Client: An arginine on one strand of this site catches my eye, a charged side chain among several hydrophobic ones. The target is a C-type lysozyme inhibitor domain-containing protein from an unclassified Halobacteriovorax, and the binder is an antibody Fv.

Target: MKLVKLFIISLITSFAFANSTNISCQGEGYSFSVHENKAVIKTLESTYDVSVKQSGANYTGVLKAEGYLGFRFILKGKEGELKLVGPKSVTKKMKCSIIK

Starting Fv: VH: QVQLVQSGAEVKKPGSSVKVSCKASGGTSSLALNSWVRQAPGQGLEYLGWIGTINDVTKYNEKFKGRVTITADKSTSTAYMELSSLRSEDTAVYYCARREFDVYSDDDAYEYWGQGTMVTVSS VL: DVVMTQSPLSLPVTLGQPASISCRSSQSLVDDDGDNYLYWFQQRPGQSPRRLIYKASNRDSGVPDRFSGSGSGTDFTLKISRVEAEDVGVYYCMQAINSPYTFGQGTKLEIK

Here is the predicted structure of the unmutated complex.
Amino acid sequence: MKLVKLFIISLITSFAFANSTNISCQGEGYSFSVHENKAVIKTLESTYDVSVKQSGANYTGVLKAEGYLGFRFILKGKEGELKLVGPKSVTKKMKCSIIK
Amino acid sequence: QVQLVQSGAEVKKPGSSVKVSCKASGGTSSLALNSWVRQAPGQGLEYLGWIGTINDVTKYNEKFKGRVTITADKSTSTAYMELSSLRSEDTAVYYCARREFDVYSDDDAYEYWGQGTMVTVSS
Amino acid sequence: DVVMTQSPLSLPVTLGQPASISCRSSQSLVDDDGDNYLYWFQQRPGQSPRRLIYKASNRDSGVPDRFSGSGSGTDFTLKISRVEAEDVGVYYCMQAINSPYTFGQGTKLEIK
């Protein structure tokens, strides 16, 4: 009974976190928003609709863009940091709100 | 660590094409950029272009517009460079290079080079 | 294309003495984040190129600390504090701020 509760809590926490998180962030002319397993990245020039994987406070994925291979976003409370990774990387600090 | 092994030397006639392969082994990152650089005998280095191996986005040196094609086969961890309409001036050693990126690191992409492939274009 | 100009093109050096190689670009190599997209390569006789320095001043893993890079914008320098026999070869700078990436002409380092 006691071990079964710990496993159930762990599984529920994992599934609830993955399914319920919606964030919307803006900063330095960029935006990053997430709903479930999808994200929208807006740069000064372009908008990317991408798949996203979440592990704790980290949101990562692949970009099909000239100059970028992937991205990482890390959420720190109501702030965050978006990095676009490639031959030239870009890092943008952001302010975020959590949305249902 | 990562090792890049290129296909063997080739002798080609003008007007033909060559396709050089570059097989990566020991790599741990799917976020990689495979580049191609050539060096004519006794000359400096000349950049041809690159491919992002996970997204297939390419960038070419416009000097080679229409003659160079860079591709990747993810299932074999192999990148390819094809140069068409060969000229004697294309005689060079062709190198592949690979940069592996990590979304969690702010500092370096590790860079690895193949052994080079000599392509000789003569009649 | 960004033109990269190295000086000198030939560099004879006495063992144990310092060496310095200059690289100048036709346009700034600094991006919006303040990084300089300037790279230094070494090519030993009969070998593939090897990256020594990334982003102007950072040594790659396994590169001896006698190699250092400096500079910003359009003017860059590679220094070898004490030349050793294995340092013989050709040194190239390369810019990666704009496609196509371009190399300098190379500097041939020899022991005199």
């Amino acid at each position: 009974m006691k071990l079964v509760k710990l496993f159930i809590i762990s599984l529920i926490t994992s599934f609830a976190f993955a399914n319920s998180t919606n964030i919307s962030c803006q900063g330095e002319g960029y935006s990053f928003s997430v709903h479930e397993n999808k994200a929208v990245i807006k740069t000064l020039e372009s908008t990317y609709d991408v798949s996203v994987k979440q592990s704790g406070a980290n949101y990562t994925g692949v970009l099909k863009a000239e100059g970028y291979l992937g991205f990482r976003f890390i959420l720190k409370g109501k702030e965050g940091e978006l990095k676009l990774v490639g031959p030239k990387s870009v890092t943008k600090k952001m302010k975020c709100s959590i949305i249902k | 660590q990562v090792q890049l092994v290129q296909s063997g030397a080739e002798v080609k006639k003008p007007g033909s094409s060559v396709k050089v392969s570059c097989k990566a082994s020991g790599g741990t990152s799917s976020l990689a950029l495979n580049s191609w650089v050539r060096q004519a005998p006794g000359q400096g280095l000349e950049y041809l272009g690159w491919i992002g191996t996970i997204n297939d986005v390419t960038k070419y040196n416009e000097k080679f517009k229409g003659r160079v094609t860079i591709t990747a086969d993810k299932s074999t961890s192999t990148a390819y460079m094809e140069l068409s309409s060969l000229r004697s001036e294309d005689t060079a050693v062709y190198y592949c290079a690979r940069r592996e990126f990590d979304v969690y690191s702010d500092d370096d992409a590790y860079e690895y080079w193949g052994q080079g492939t000599m392509v000789t274009v003569s009649s | 294309d960004v033109v990269m100009t190295q000086s000198p093109l030939s560099l004879p050096v006495t063992l144990g003495q310092p060496a310095s190689i200059s690289c100048r670009s036709s346009q700034s190599l600094v991006d919006d984040d303040g990084d300089n997209y300037l790279y230094w390569f070494q090519q030993r006789p009969g070998q593939s190129p090897r990256r020594l320095i990334y982003k102007a001043s950072n040594r790659d893993s396994g590169v001896p600390d006698r190699f250092s890079g400096s500079g910003s914008g359009t003017d860059f320098t590679l220094k070898i504090s004490r030349v050793e026999a294995e340092d013989v070869g050709v040194y190239y700078c390369m810019q990666a701020i704009n496609s196509p990436y371009t190399f300098g002409q190379g500097t041939k380092l020899e022991i005199k």

Consultant: That is Arg72. Numbering is sequential along each chain; binder residues carry VH or VL, and the rest are the target's. VH Tyr104 and VH Asp106, in CDR-H3, meet Arg72. Other VH residues cover Leu69 and Pro87, VH Lys59 pairs with Glu66, and VL Tyr37 lies against Lys88. These structures and binding effects are computed, not measured, and may be mistaken. Each round is compared with the parent, the best design so far.

Client: What does VH Leu31→Tyr/Ala32→Gly do?

Consultant: Predicted affinity holds about level, so the parent stays. The tyrosine keeps the Leu69 contact, reaches Gly70 and hydrogen-bonds to the Gly61 backbone, while VH position 32 only grazes Leu69 either way. The added contacts bring the pair no clear advantage.

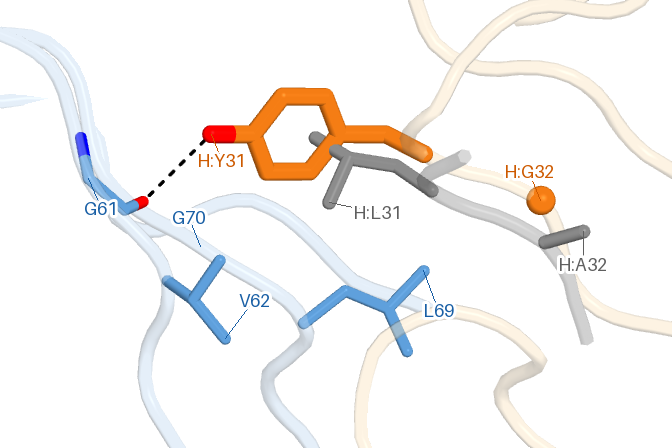
VH Leu31→Tyr/Ala32→Gly near Gly61, Leu69 and Gly70, with old side chains gray, new ones orange and target residues blue. The close-ups each come from a single predicted structure, whose polar contacts are dashed; the discussion ignores those that don't recur across predictions.

Client: And VH Ile54→Lys/Asn55→Asp/Tyr104→Glu?

Consultant: Predicted affinity falls. The lysine still meets Val62, but the aspartate loses the hydrogen bond to the Tyr68 backbone, plausibly because it lacks asparagine's donor group. The glutamate keeps a backbone bond to Arg72 but gives up the ring's packing against Asn58, Thr60 and Arg72.

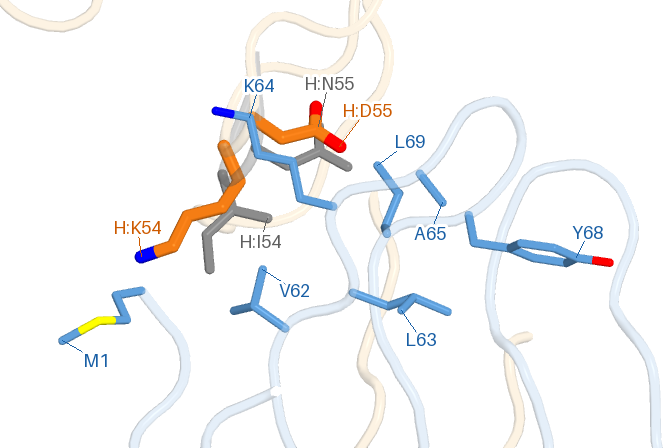
VH Ile54→Lys/Asn55→Asp beside Val62, Lys64 and Tyr68.

Client: What about VH Val103→Met/Tyr104→Phe?

Consultant: Predicted affinity rises, and this becomes the parent. The longer methionine keeps Thr60, trades Val85 for Phe71 and Arg72, and makes a backbone hydrogen bond to Arg72, as the tyrosine did. The phenylalanine retains the ring contacts and adds Ile74. Fuller nonpolar packing around the arginine may explain the pair's gain.

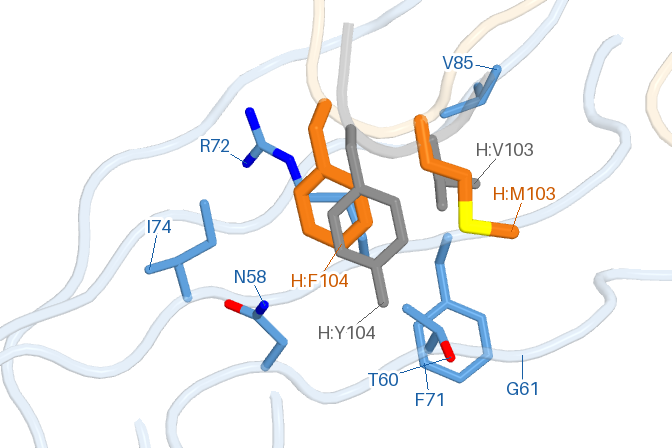
VH Val103→Met/Tyr104→Phe with Thr60, Phe71, Arg72 and Ile74.

Client: How does VH Arg99→Leu/Phe101→Ile/Met103→Gln fare?

Consultant: There is a large fall in predicted affinity. The leucine loses a faint touch on Pro87, the isoleucine misses Leu69 and Pro87, and the glutamine no longer packs against Phe71 or Arg72. VH Phe104 also leaves Arg72 and Ile74, suggesting that much of the loop loosens.

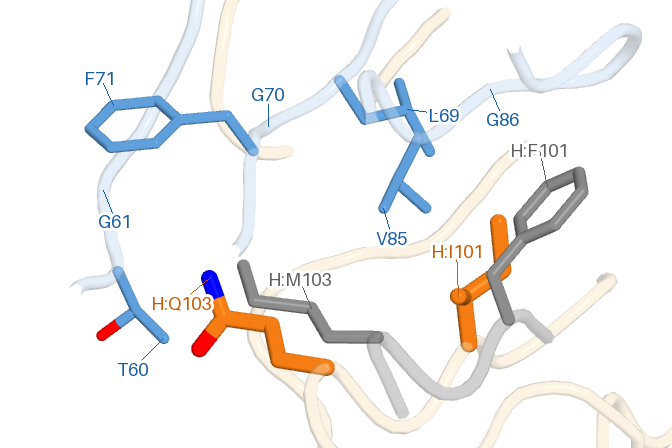
VH Phe101→Ile/Met103→Gln among Thr60, Leu69, Phe71 and Val85.

Client: And VH Ala32→Trp/Trp50→Thr with VL Tyr101→Ile?

Consultant: Predicted affinity falls sharply. The new tryptophan only brushes Leu69. The two departing aromatics touch the target lightly around Pro87, yet the binder shifts and contacts go at Leu63, Ile74 and Lys88. Those rings may support the loops, or the added bulk may distort them.

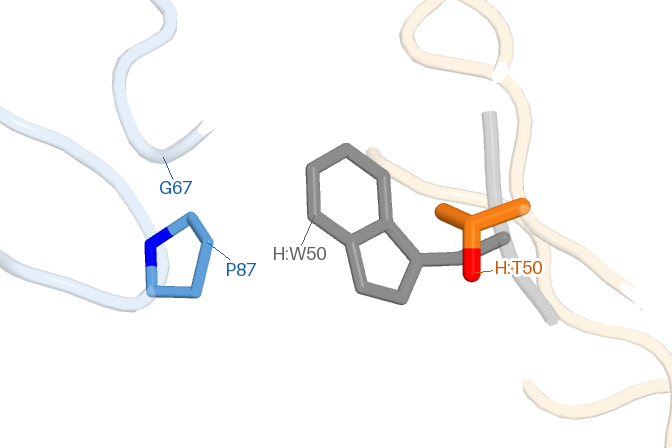
VH Trp50→Thr near Gly67 and Pro87.

Client: What happens with VH Asn55→Asp/Val57→Asp/Arg99→Leu?

Consultant: Predicted affinity falls steeply. No reliable bound arrangement emerges, so the new contacts are unknown. In the parent, the asparagine bonds to the Leu63 and Tyr68 backbones and the valine rests on Lys64 and Ala65. Two carboxylates near Glu66 could be unfavorable, though the leucine may contribute.

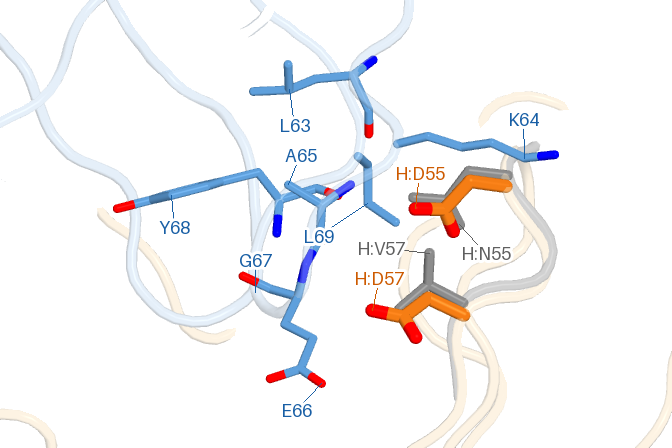
VH Asn55→Asp/Val57→Asp, laid onto the parent's pose, beside Leu63, Lys64, Glu66 and Tyr68.

Client: And VH Phe101→Met with VL Tyr37→Ser?

Consultant: Here predicted affinity falls. Methionine keeps Leu69, Val85 and Gly86 but misses Pro87, and the small serine loses the tyrosine's hold on Lys88. New hydrogen bonds elsewhere apparently cannot make up for the two rings.

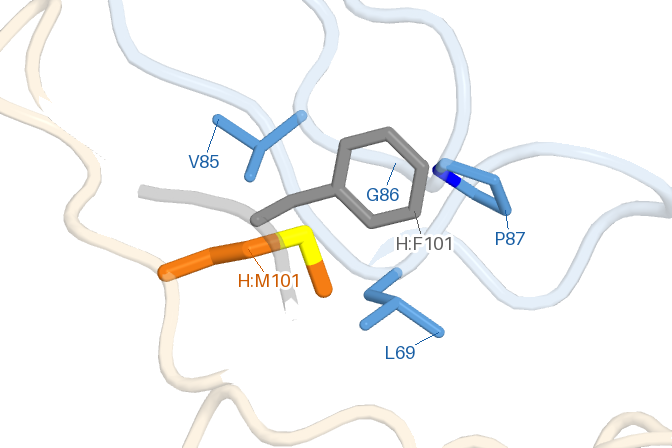
VH Phe101→Met with Leu69, Val85, Gly86 and Pro87.

Client: What of VH Gly52→Val/Asp106→Glu/Asp107→Ser?

Consultant: The result is a fall in predicted affinity. Valine gains packing on Leu69, but VH Leu33 loses it and VH Asn55 loses its Tyr68 bond, perhaps through crowding. The two aspartates have little or no target contact, and their replacements have nothing steady.

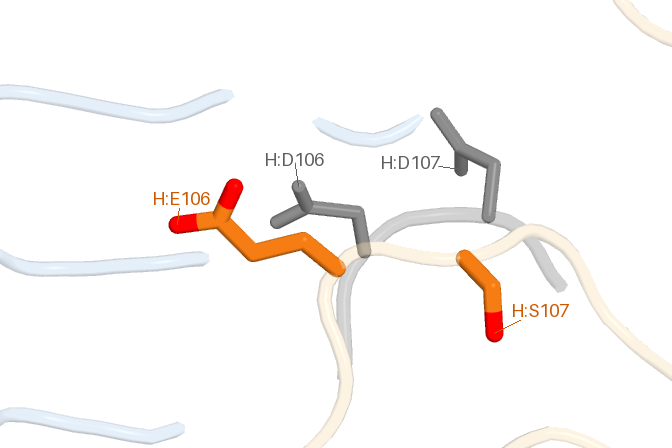
VH Asp106→Glu/Asp107→Ser, with the parent laid onto the new pose and no target residue close enough to draw.

Client: How about VH Phe104→Leu/Asp107→Lys with VL Asp31→Lys?

Consultant: Predicted affinity falls with these. Leucine keeps Arg72 but loses Asn58, Thr60 and Ile74, a surface that a broad ring seems to span better. VL Lys31 puts positive charge near Lys88, a likely repulsion, while VH Lys107 finds no lasting partner.

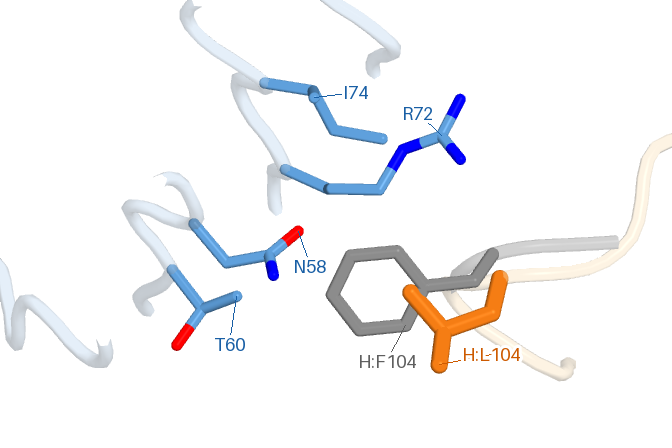
VH Phe104→Leu with Asn58, Thr60, Arg72 and Ile74.

Client: And VH Phe104→Thr with VL Tyr37→His/Ala96→Gly?

Consultant: Again predicted affinity falls. Threonine merely skims Arg72, histidine skims Pro87 and Lys88, and glycine loses a faint Lys88 contact. Shrinking two well-packed aromatics is the likeliest cost.

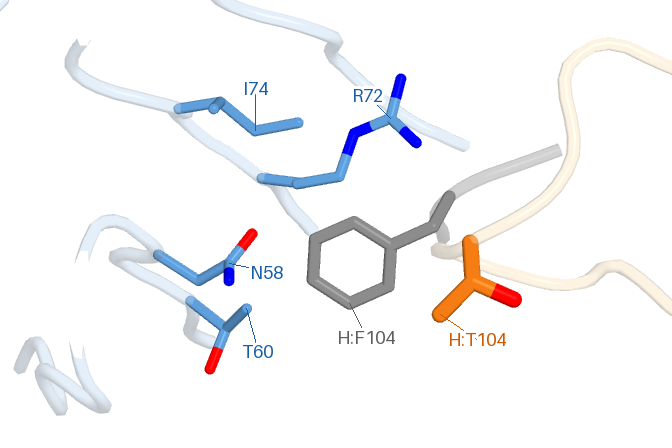
VH Phe104→Thr beside Asn58, Thr60, Arg72 and Ile74.

Client: What comes of VH Leu31→Ile/Phe101→Ile with VL Asp31→Asn?

Consultant: A fall in predicted affinity. VH Ile31 keeps Leu69, and the asparagine gains a bond to the Ser89 backbone. However, VH Ile101 hardly reaches the patch that phenylalanine covers, and the neighboring VH Met103 and VH Phe104 lose Thr60 and Ile74, respectively.

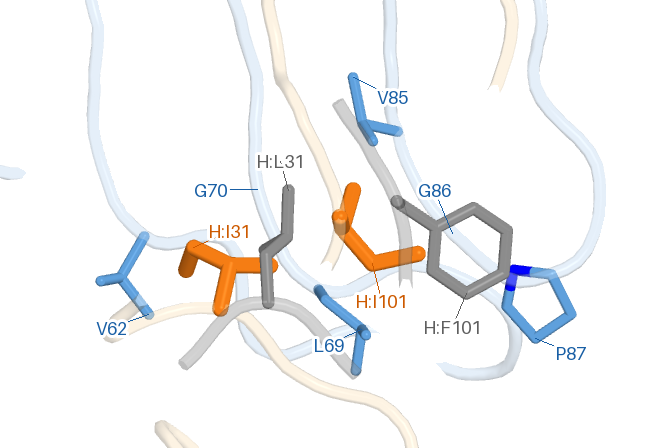
VH Leu31→Ile/Phe101→Ile near Leu69, Val85 and Pro87.

Client: And VH Leu33→Tyr/Lys59→Glu/Met103→Asp?

Consultant: Predicted affinity falls a long way. Tyrosine preserves the Leu69 and Pro87 contacts, but the charge reversal removes the Glu66 salt bridge. Aspartate scarcely meets Thr60 and Arg72, suggesting that an opposite charge near this arginine is a poor substitute for methionine's packing.

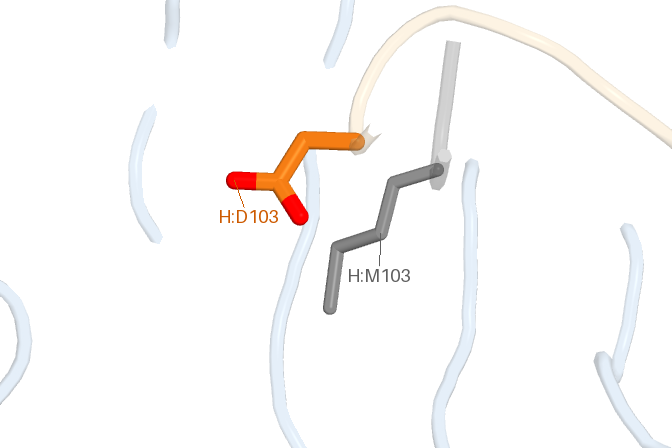
VH Met103→Asp, with the parent laid onto the new pose and no target residue within drawing range.

Client: What about VH Asp102→Trp with VL Asp33→Glu/Ala96→Gly?

Consultant: Predicted affinity rises, and all three replacements carry forward. The longer glutamate keeps the Lys92 salt bridge and adds packing on Val90, while VH Trp50 gains Glu66. The new tryptophan only brushes Lys83 and Val85, and the glycine Lys88, so their contacts explain little. No replacement can take sole credit.

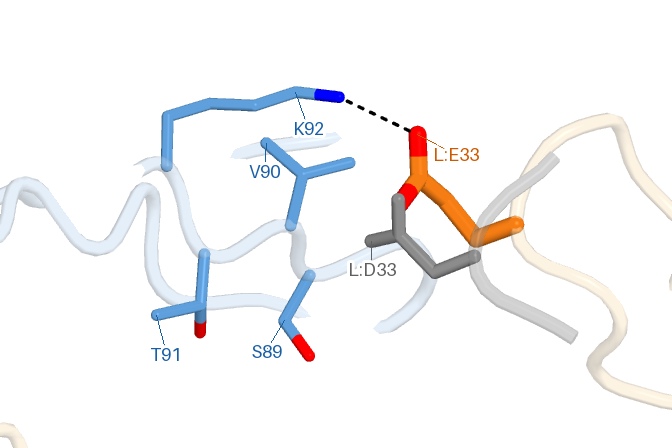
VL Asp33→Glu beside Ser89, Val90, Thr91 and Lys92.

Client: And VH Leu33→Thr/Asp56→Gly/Arg99→Glu?

Consultant: Predicted affinity rises again, giving a new parent. Threonine keeps the Pro87 contact, and neither the glycine nor the glutamate steadily touches the target. Elsewhere, VL Glu33 gains a hydrogen bond to Tyr30. Contacts at the replaced positions do not explain the gain.

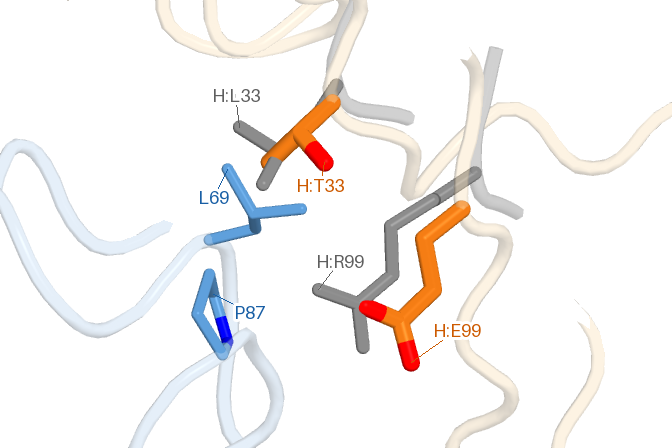
VH Leu33→Thr/Arg99→Glu near Leu69 and Pro87.

Client: How does VH Ala32→Gly/Met103→Val with VL Glu33→Asp do?

Consultant: Predicted affinity falls markedly. Valine holds Arg72 but loses Thr60 and Phe71, and aspartate holds Lys92 and Val90 but loses Tyr30. The glycine still grazes Leu69, while VH Asn55 loses its Tyr68 bond. Shorter reach in two places may be the trouble.

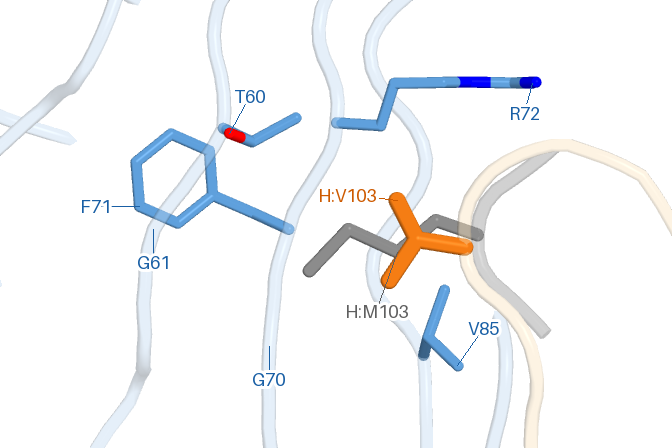
VH Met103→Val with Thr60, Phe71, Arg72 and Val85.

Client: And VH Trp102→Asp/Met103→Val/Phe104→Tyr?

Consultant: With these starting residues restored, predicted affinity falls. The tryptophan's backbone bond to Lys83 goes, as do the phenylalanine's Ile74 contact and the bond from VL Glu33 to Tyr30. Valine packs broadly here, including on Thr60 and Phe71, so short reach cannot be a general explanation for it.

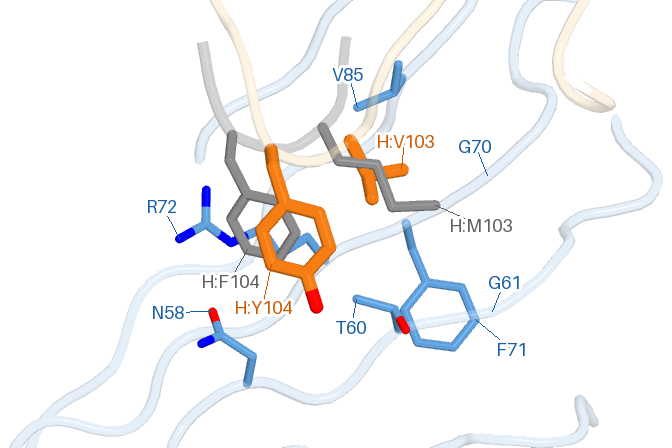
VH Met103→Val/Phe104→Tyr among Asn58, Thr60, Phe71 and Arg72.

Client: Which design comes out best overall?

Consultant: The current parent, with predicted affinity far above the start. It carries VH Leu33→Thr/Asp56→Gly/Arg99→Glu/Asp102→Trp/Val103→Met/Tyr104→Phe and VL Asp33→Glu/Ala96→Gly.

Final Fv: VH: QVQLVQSGAEVKKPGSSVKVSCKASGGTSSLATNSWVRQAPGQGLEYLGWIGTINGVTKYNEKFKGRVTITADKSTSTAYMELSSLRSEDTAVYYCAREEFWMFSDDDAYEYWGQGTMVTVSS VL: DVVMTQSPLSLPVTLGQPASISCRSSQSLVDDEGDNYLYWFQQRPGQSPRRLIYKASNRDSGVPDRFSGSGSGTDFTLKISRVEAEDVGVYYCMQGINSPYTFGQGTKLEIK

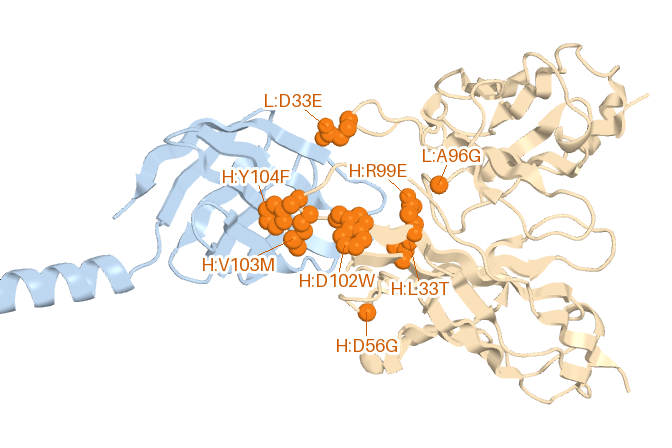
The final complex, with the target pale blue, the binder pale orange and side chains that differ from the start as orange spheres.

Client: So what does this target want from a binder?

Consultant: The predictions favor nonpolar packing around Arg72, with methionine at VH 103 and phenylalanine at VH 104 reaching Thr60, Phe71 and Ile74. They favor aromatic rings at VH 101, over Leu69 and Pro87, at VL 37, against Lys88, and possibly at VH 50. The preferred polar partners are VH Asn55 for the target's backbone, VH Lys59 for Glu66, and VL Glu33 for Lys92 and Tyr30.

They disfavor shrinking those rings, placing acids at VH 55, 57, 59, 103 or 104, and putting positive charge beside Lys88. Every round combines replacements, so each preference at a single position remains an inference.